Biochemist: The target is a phage protein from Erwinia tracheiphila: MPAKLLMKEILQVTPDSKAELVIWEVDPAVKTSNHKYKYRLAYIVSNTCVVRYDNEAGKGDHKHIGDTEVKTIFTTVQQLLKDFWTDVKIFQR
The starting binder is a nanobody: DVQLQESGGGLVQAGGSLRLSCAASGSIDSFFILGWWRQAPGKEREFVARIIGDGTPDLADSVKGRFTISIDSAENTLALQMNRLKPEDTAVYYCFAMDIGRYWGQGTQVTVSS

In silico complex, binder last:
């Protein structure tokens, strides 16, 4: 089943950092997720990804903050985006 | 489907102030990005100010200290307060909202005379 692209955005956050946001609607669902979305949200500082949210590679919904990997709970795309941005702001402090 | 409508533009002398407002047909609190872009004649549309999520506003360097962006949830509007206006601020100002989709208003003209 072809995936439907819902979002593909690159946001320049500072001169040295950006956010790359990719979200697909897929049918059938990703085998390790209980929902119809496949996504990768990345905050990149000077070519190093320091915050990432994804559900790829059979790991289910999770995030990476620096060297730490944490399982996450998916609810909506809107909440996913807000959670991602919250971590980006915290990292920027 | 989301409709955005700007208001508050007009002609003002340099040093003056204007307040732009953007009304949204859907809940303004549901968008991931809300902001203002502007386009002067013969130029590309350029970033002015935005709010991403519930975060601290981000403003272009050229307007920092002079412009303030805010959300009025009760009125379901996005506002841009523009102070100490300069002739180079002359442009059509566009309201922008983004969630899965991208939505632009029709624009409101701001003209700053010297």
């Amino acid at each position: 089943m072809p995936a439907k692209l819902l979002m593909k955005e690159i946001l320049q956050v500072t001169p040295d950092s950006k956010a790359e946001l990719v979200i697909w609607e897929v049918d059938p669902a990703v085998k390790t997720s209980n929902h119809k979305y496949k996504y990768r949200l990345a905050y990149i500082v000077s070519n190093t990804c320091v915050v990432r949210y994804d559900n790829e590679a059979g790991k289910g919904d999770h995030k990476h903050i620096g060297d730490t990997e944490v399982k996450t709970i998916f609810t909506t795309v809107q909440q996913l985006l807000k959670d991602f941005w919250t971590d980006v702001k915290i990292f920027q402090r | 489907d989301v409709q955005l409508q700007e208001s508050g533009g007009g002609l003002v002398q340099a040093g003056g102030s204007l307040r732009l407002s953007c009304a949204a047909s859907g809940s303004i609190d549901s968008f991931f990005i809300l902001g203002w872009w502007r386009q002067a004649p013969g130029k590309e549309r350029e970033f002015v100010a935005r709010i991403i999520g519930d975060g601290t506003p981000d403003l272009a360097d050229s307007v920092k200290g002079r412009f303030t962006i805010s959300i009025d949830s009760a009125e379901n509007t996005l506002a841009l307060q523009m102070n100490r206006l300069k002739p180079e601020d002359t442009a059509v100002y566009y309201c922008f909202a983004m969630d899965i989709g991208r939505y632009w208003g029709q624009g409101t003209q701001v003209t700053v005379s010297s």
Where do they meet?

Structural biologist: On target strands bearing Leu6, Glu9, Leu11, Gln12 and Leu21, and a helical face bearing Leu81, Trp85 and Lys89. The binder uses all three recognition loops, CDR1 to CDR3. Numbering is sequential along each chain, without an antibody scheme. The structures are predictions, and shifts in binding come from a model scoring them, not from measurement.

Biochemist: With that design as the baseline, what does Arg102Asn in CDR3 do?

Structural biologist: It is expected to hurt. Arg102 forms a salt bridge with the target's Glu9, which short, neutral asparagine cannot. That is the likely cause, though the variant's placement is uncertain.

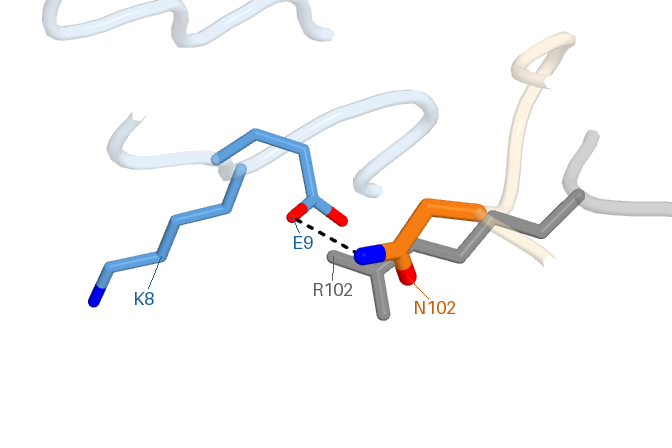
Arg102Asn near Lys8 and Glu9, with the old side chain gray, the new one orange and target residues blue. Only one of the repeated predictions is pictured each time, with dashes for its possible hydrogen bonds; only those that persist from model to model count as bonds in the text.

Biochemist: And Ser30Asn in CDR1?

Structural biologist: The score is about level. Both small polar residues only graze the target's Gln78, so little seems at stake. Serine stays.

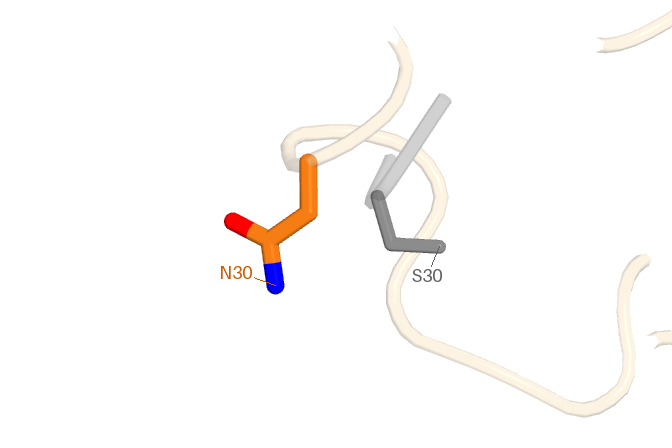
Ser30Asn, with no target residue close enough to draw.

Biochemist: What about Arg50Tyr in CDR2?

Structural biologist: The modelled interaction gets much weaker. Arg50 hydrogen-bonds to the backbone of the target's Gln12, and a rigid ring probably cannot put a donor in the same spot. No reliable pose emerges.

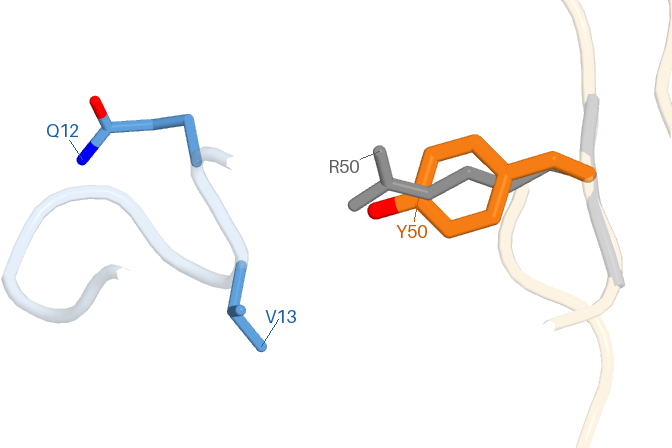
Arg50Tyr laid onto the earlier pose, near Gln12 and Val13.

Biochemist: How does Phe32Tyr in CDR1 fare?

Structural biologist: It is far inferior by the score. Phe32 nestles against the target's Leu21, Leu81 and Trp85. Tyrosine's position is uncertain, but its hydroxyl may find neither room nor a partner in that hydrophobic patch.

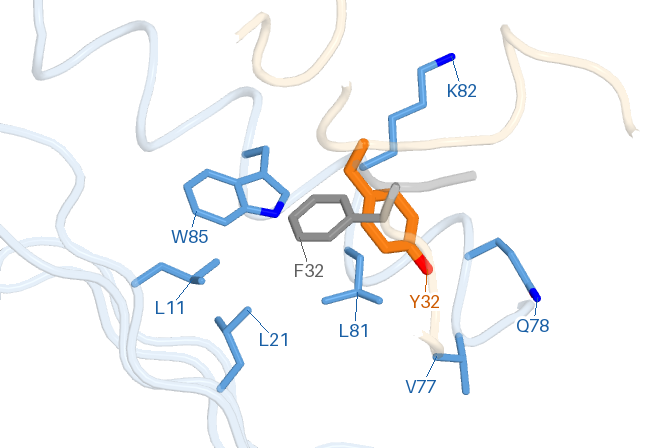
Phe32Tyr among target residues including Leu21, Leu81 and Trp85.

Biochemist: And Phe32Gly?

Structural biologist: That is expected to hurt badly too. Glycine has no side chain to offer those same residues, so it presumably leaves a cavity. The model cannot place this variant with confidence.

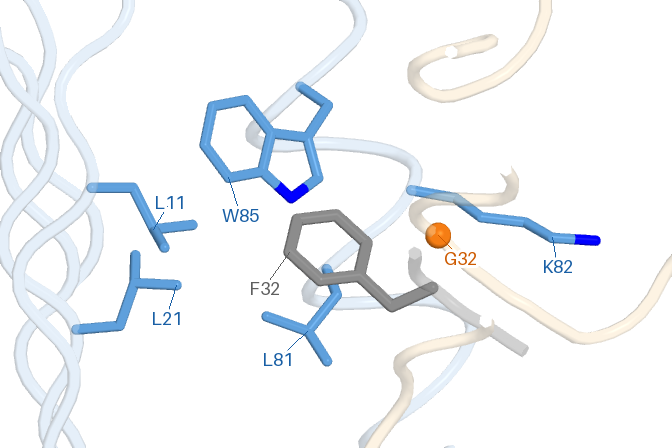
Phe32Gly with target residues including Leu21, Leu81 and Trp85.

Biochemist: What happens with Arg102Lys?

Structural biologist: The modelled interaction gets stronger. Lysine keeps the salt bridge to the target's Glu9, which, set beside asparagine, suggests that positive charge matters here. The contacts don't show why it beats arginine. This becomes the baseline.

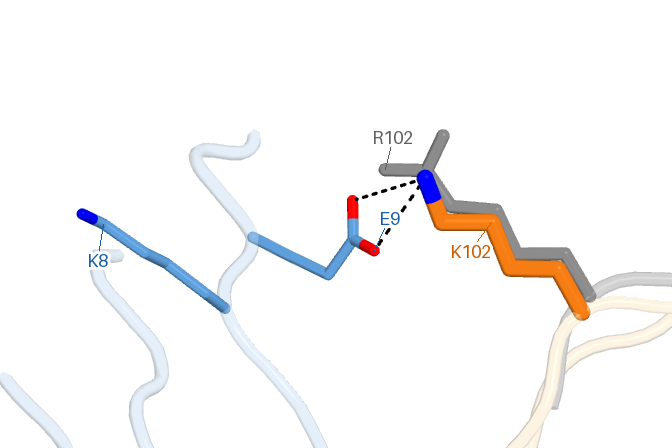
Arg102Lys near the target's Lys8 and Glu9.

Biochemist: What does Ile100Glu do in CDR3?

Structural biologist: It is expected to hurt severely. Ile100 rests against the target's Leu6 and Val77, where a carboxylate would probably shed water without finding a countercharge. There is no dependable pose to check that against.

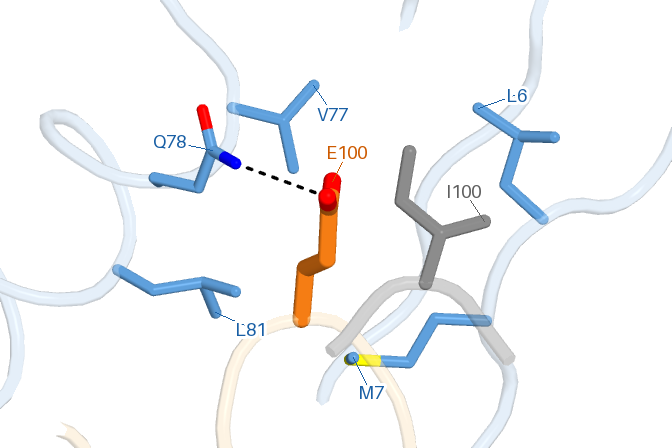
Ile100Glu near target residues including Leu6, Met7 and Val77.

Biochemist: The next step pairs Ile52Trp/Met98Asn.

Structural biologist: The pair is far inferior by the score, and its placement is doubtful. In the baseline, Ile52 in CDR2 lies against the target's Trp85 and makes a backbone hydrogen bond to it, while Met98 in CDR3 leans on the target's Glu9. Tryptophan may be too bulky, or asparagine too short and polar; this step cannot separate them.

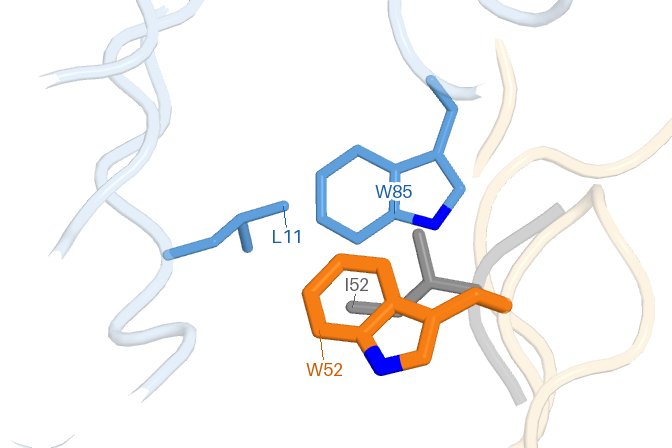
Ile52Trp laid onto the earlier pose, near Leu11 and Trp85.

Biochemist: And Gly55Asn in CDR2?

Structural biologist: The modelled interaction gets weaker. Glycine only brushes the target's Lys89. Asparagine presses against it, and the binder's neighboring Asp54 loses its salt bridge to that lysine. A side chain here may disturb the loop's fit.

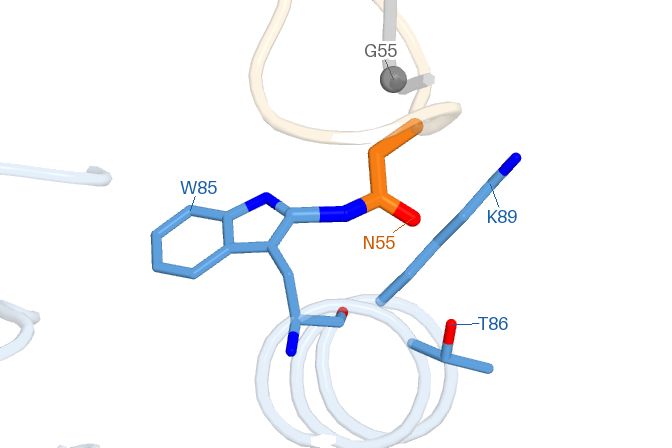
Gly55Asn near the target's Trp85, Thr86 and Lys89.

Biochemist: How about Gly55Lys?

Structural biologist: It is also inferior by the score. Lysine reaches the target's Thr86 and Lys89, and Asp54's salt bridge again disappears. Like charges may repel, but neutral asparagine fares worse than glycine too, so crowding or lost backbone freedom is a likelier shared cause.

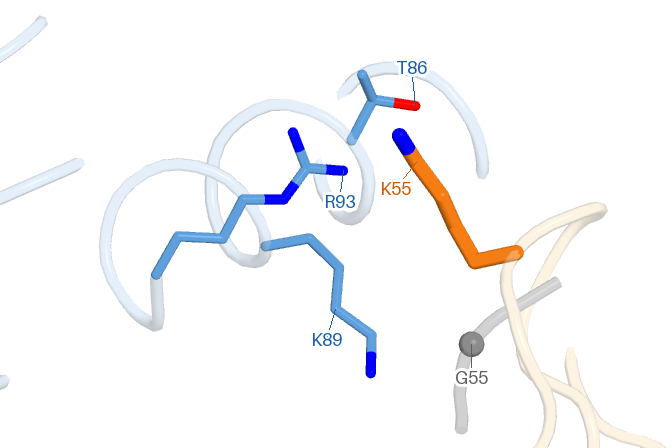
Gly55Lys near the target's Thr86, Lys89 and Arg93.

Biochemist: What about Ile33Leu/Thr56Asp?

Structural biologist: Together they are expected to help. In CDR1, Leu33 meets the target's Leu11 just as isoleucine does, an oily side chain on an oily partner. In CDR2, neither Thr56 nor Asp56 has a lasting target contact. The contacts don't explain the gain, and neither change can be credited alone. Both enter the baseline.

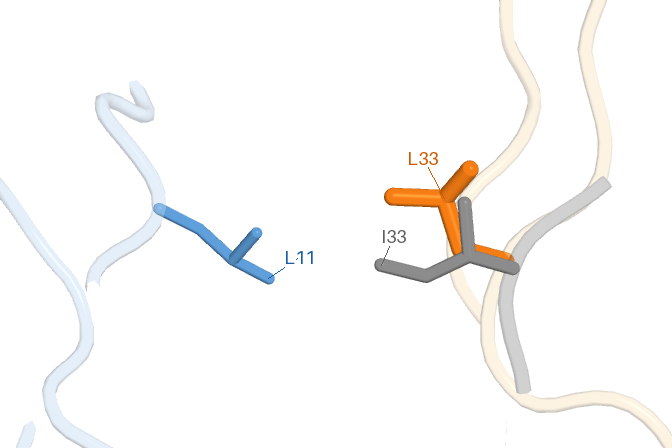
Ile33Leu beside the target's Leu11.

Biochemist: And Arg50Leu?

Structural biologist: The modelled interaction gets far weaker, with no trustworthy pose. Leucine's side chain cannot hydrogen-bond to the backbone of the target's Gln12. Taken with tyrosine, this points to a need for arginine's long, flexible reach and polar tip.

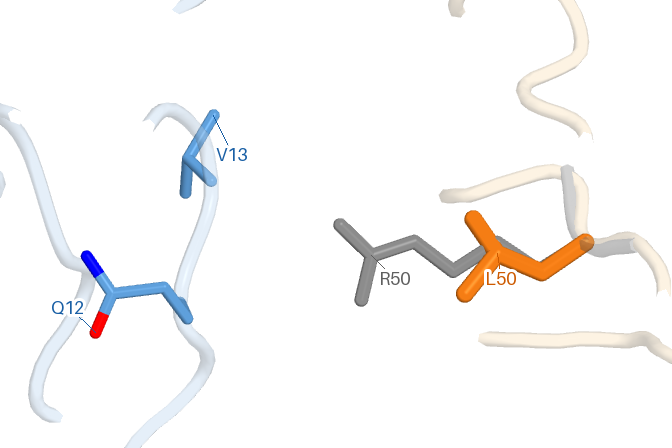
Arg50Leu laid onto the earlier pose, near Gln12 and Val13.

Biochemist: What does Asp54Asn do in CDR2?

Structural biologist: It is superior by the score. Asp54 has both a salt bridge and a backbone hydrogen bond to the target's Lys89, whereas asparagine hardly reaches it. Meanwhile the binder's Phe32 and Ile100 both gain contact with the target's Met7. Perhaps releasing the lysine lets the binder settle onto the hydrophobic patch. Asn54 joins the baseline.

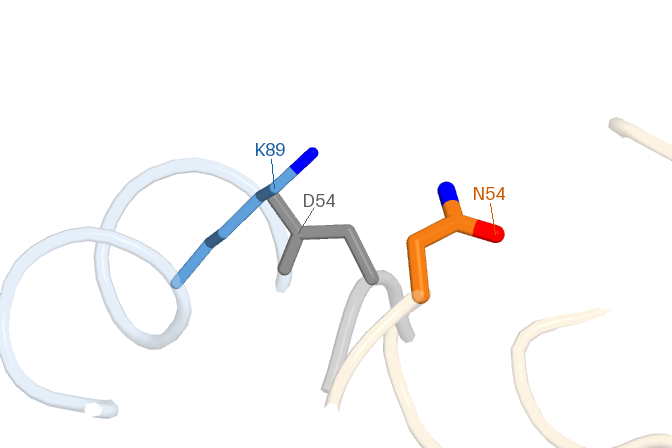
Asp54Asn near Lys89, with the old binder laid onto the new pose.

Biochemist: How does Phe32Ile fare?

Structural biologist: It is expected to hurt greatly. Phe32 now spans the target's Met7, Leu11, Leu21, Leu81 and Trp85; isoleucine lets go of Leu11 and Leu21. The binder's Ile52 and Met98 pick up Leu11, while Leu33 loses it. Being hydrophobic is apparently not enough without the broad, flat ring.

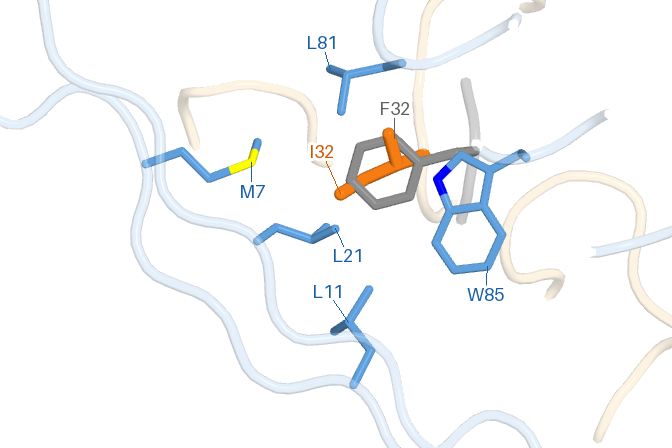
Phe32Ile among the target's Met7, Leu11, Leu21, Leu81 and Trp85.

Biochemist: And Asn54Tyr/Met98Tyr?

Structural biologist: The modelled interaction gets much weaker. Tyr54, like asparagine, only skims the target's Lys89. Tyr98 keeps methionine's contact with the target's Glu9 and adds a hydrogen bond, but the binder's Leu33 comes off Leu11 and its Ile100 off Met7. Added bulk may disrupt that packing, though either change could be responsible.

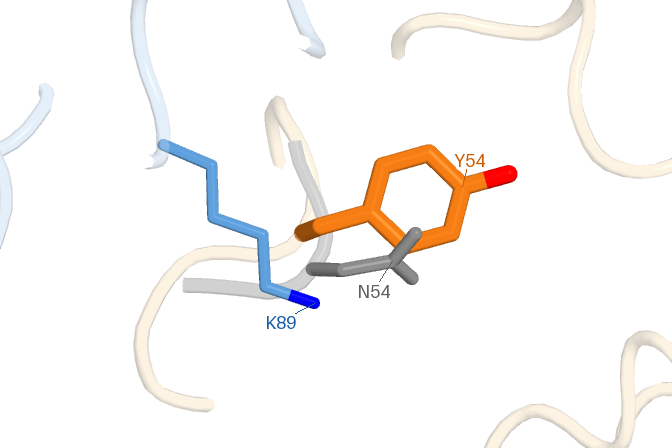
Asn54Tyr near the target's Lys89.

Biochemist: What about Gly55Asp/Ile100Leu?

Structural biologist: That pair is inferior by the score. Asp55 lies against the target's Lys89, where glycine now makes no regular contact. Leu100 keeps the target's Leu6 and Val77 but loses Met7, as does the binder's Phe32. This step alone cannot say which change is costly.

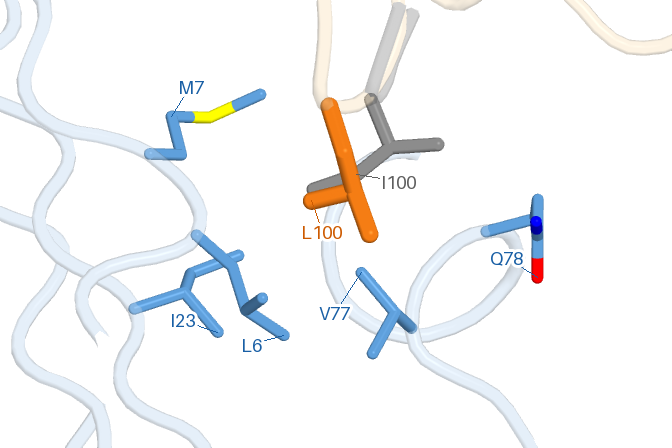
Ile100Leu near target residues including Leu6, Met7 and Val77.

Biochemist: And Gly55Asp by itself?

Structural biologist: It is expected to hurt. Asp55 again touches the target's Lys89, and both Met7 contacts vanish even with Ile100 in place, so it could account for the previous step's loss. Neutral, positive and negative replacements all fall short, suggesting the loop needs glycine's small size or flexibility.

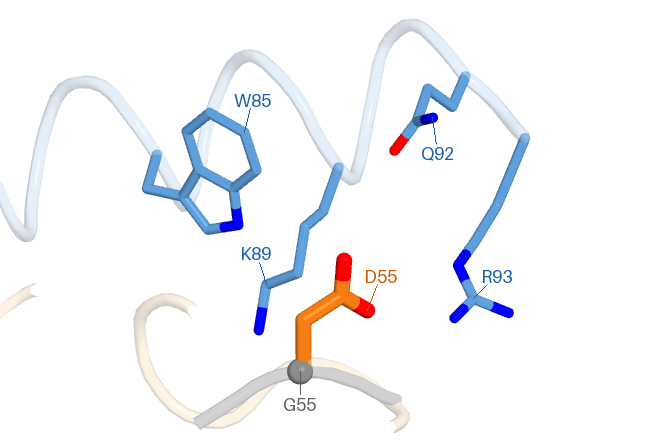
Gly55Asp near Trp85, Lys89, Gln92 and Arg93, with the old binder laid onto the new pose.

Biochemist: Which design comes out best?

Structural biologist: The one carrying Ile33Leu/Asp54Asn/Thr56Asp/Arg102Lys. It is far superior to the start by the score, and its predicted interface is moderately confident.
Its sequence is: DVQLQESGGGLVQAGGSLRLSCAASGSIDSFFLLGWWRQAPGKEREFVARIIGNGDPDLADSVKGRFTISIDSAENTLALQMNRLKPEDTAVYYCFAMDIGKYWGQGTQVTVSS

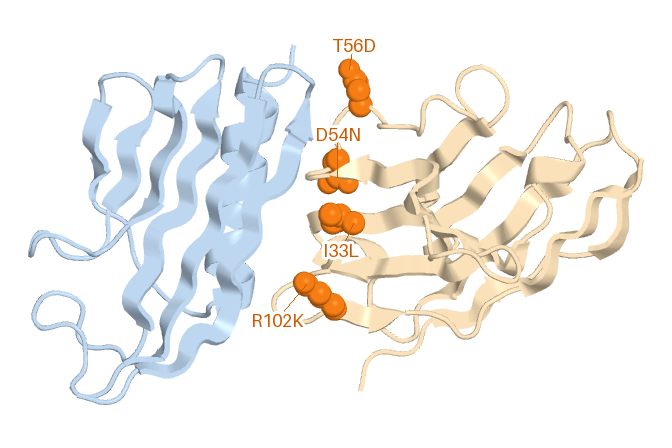
The final complex, with the target pale blue, the binder pale orange and the changed side chains as orange spheres.

Biochemist: So what does this target want from a binder?

Structural biologist: The predictions favor a hydrophobic center: the binder's Phe32 against the target's Met7, Leu11, Leu21, Leu81 and Trp85, and its Ile100 against Leu6, Met7 and Val77. Around these, the binder's Leu33 covers Leu11, Ile52 covers Trp85 and Met98 rests on Glu9, although those positions, like Asp56, are only changed in pairs. The favored polar anchors are Arg50 to the target's Gln12 backbone and a positive residue at 102, preferably lysine, to its Glu9. Near the target's Lys89, a light touch scores best, with Asn54 and Gly55.

The predictions disfavor shrinking Phe32 or adding a hydroxyl to it, an acid at 100, tyrosine or leucine at 50, removing the charge at 102, and side chains at 55. An extra polar contact seems a poor trade when it costs hydrophobic packing.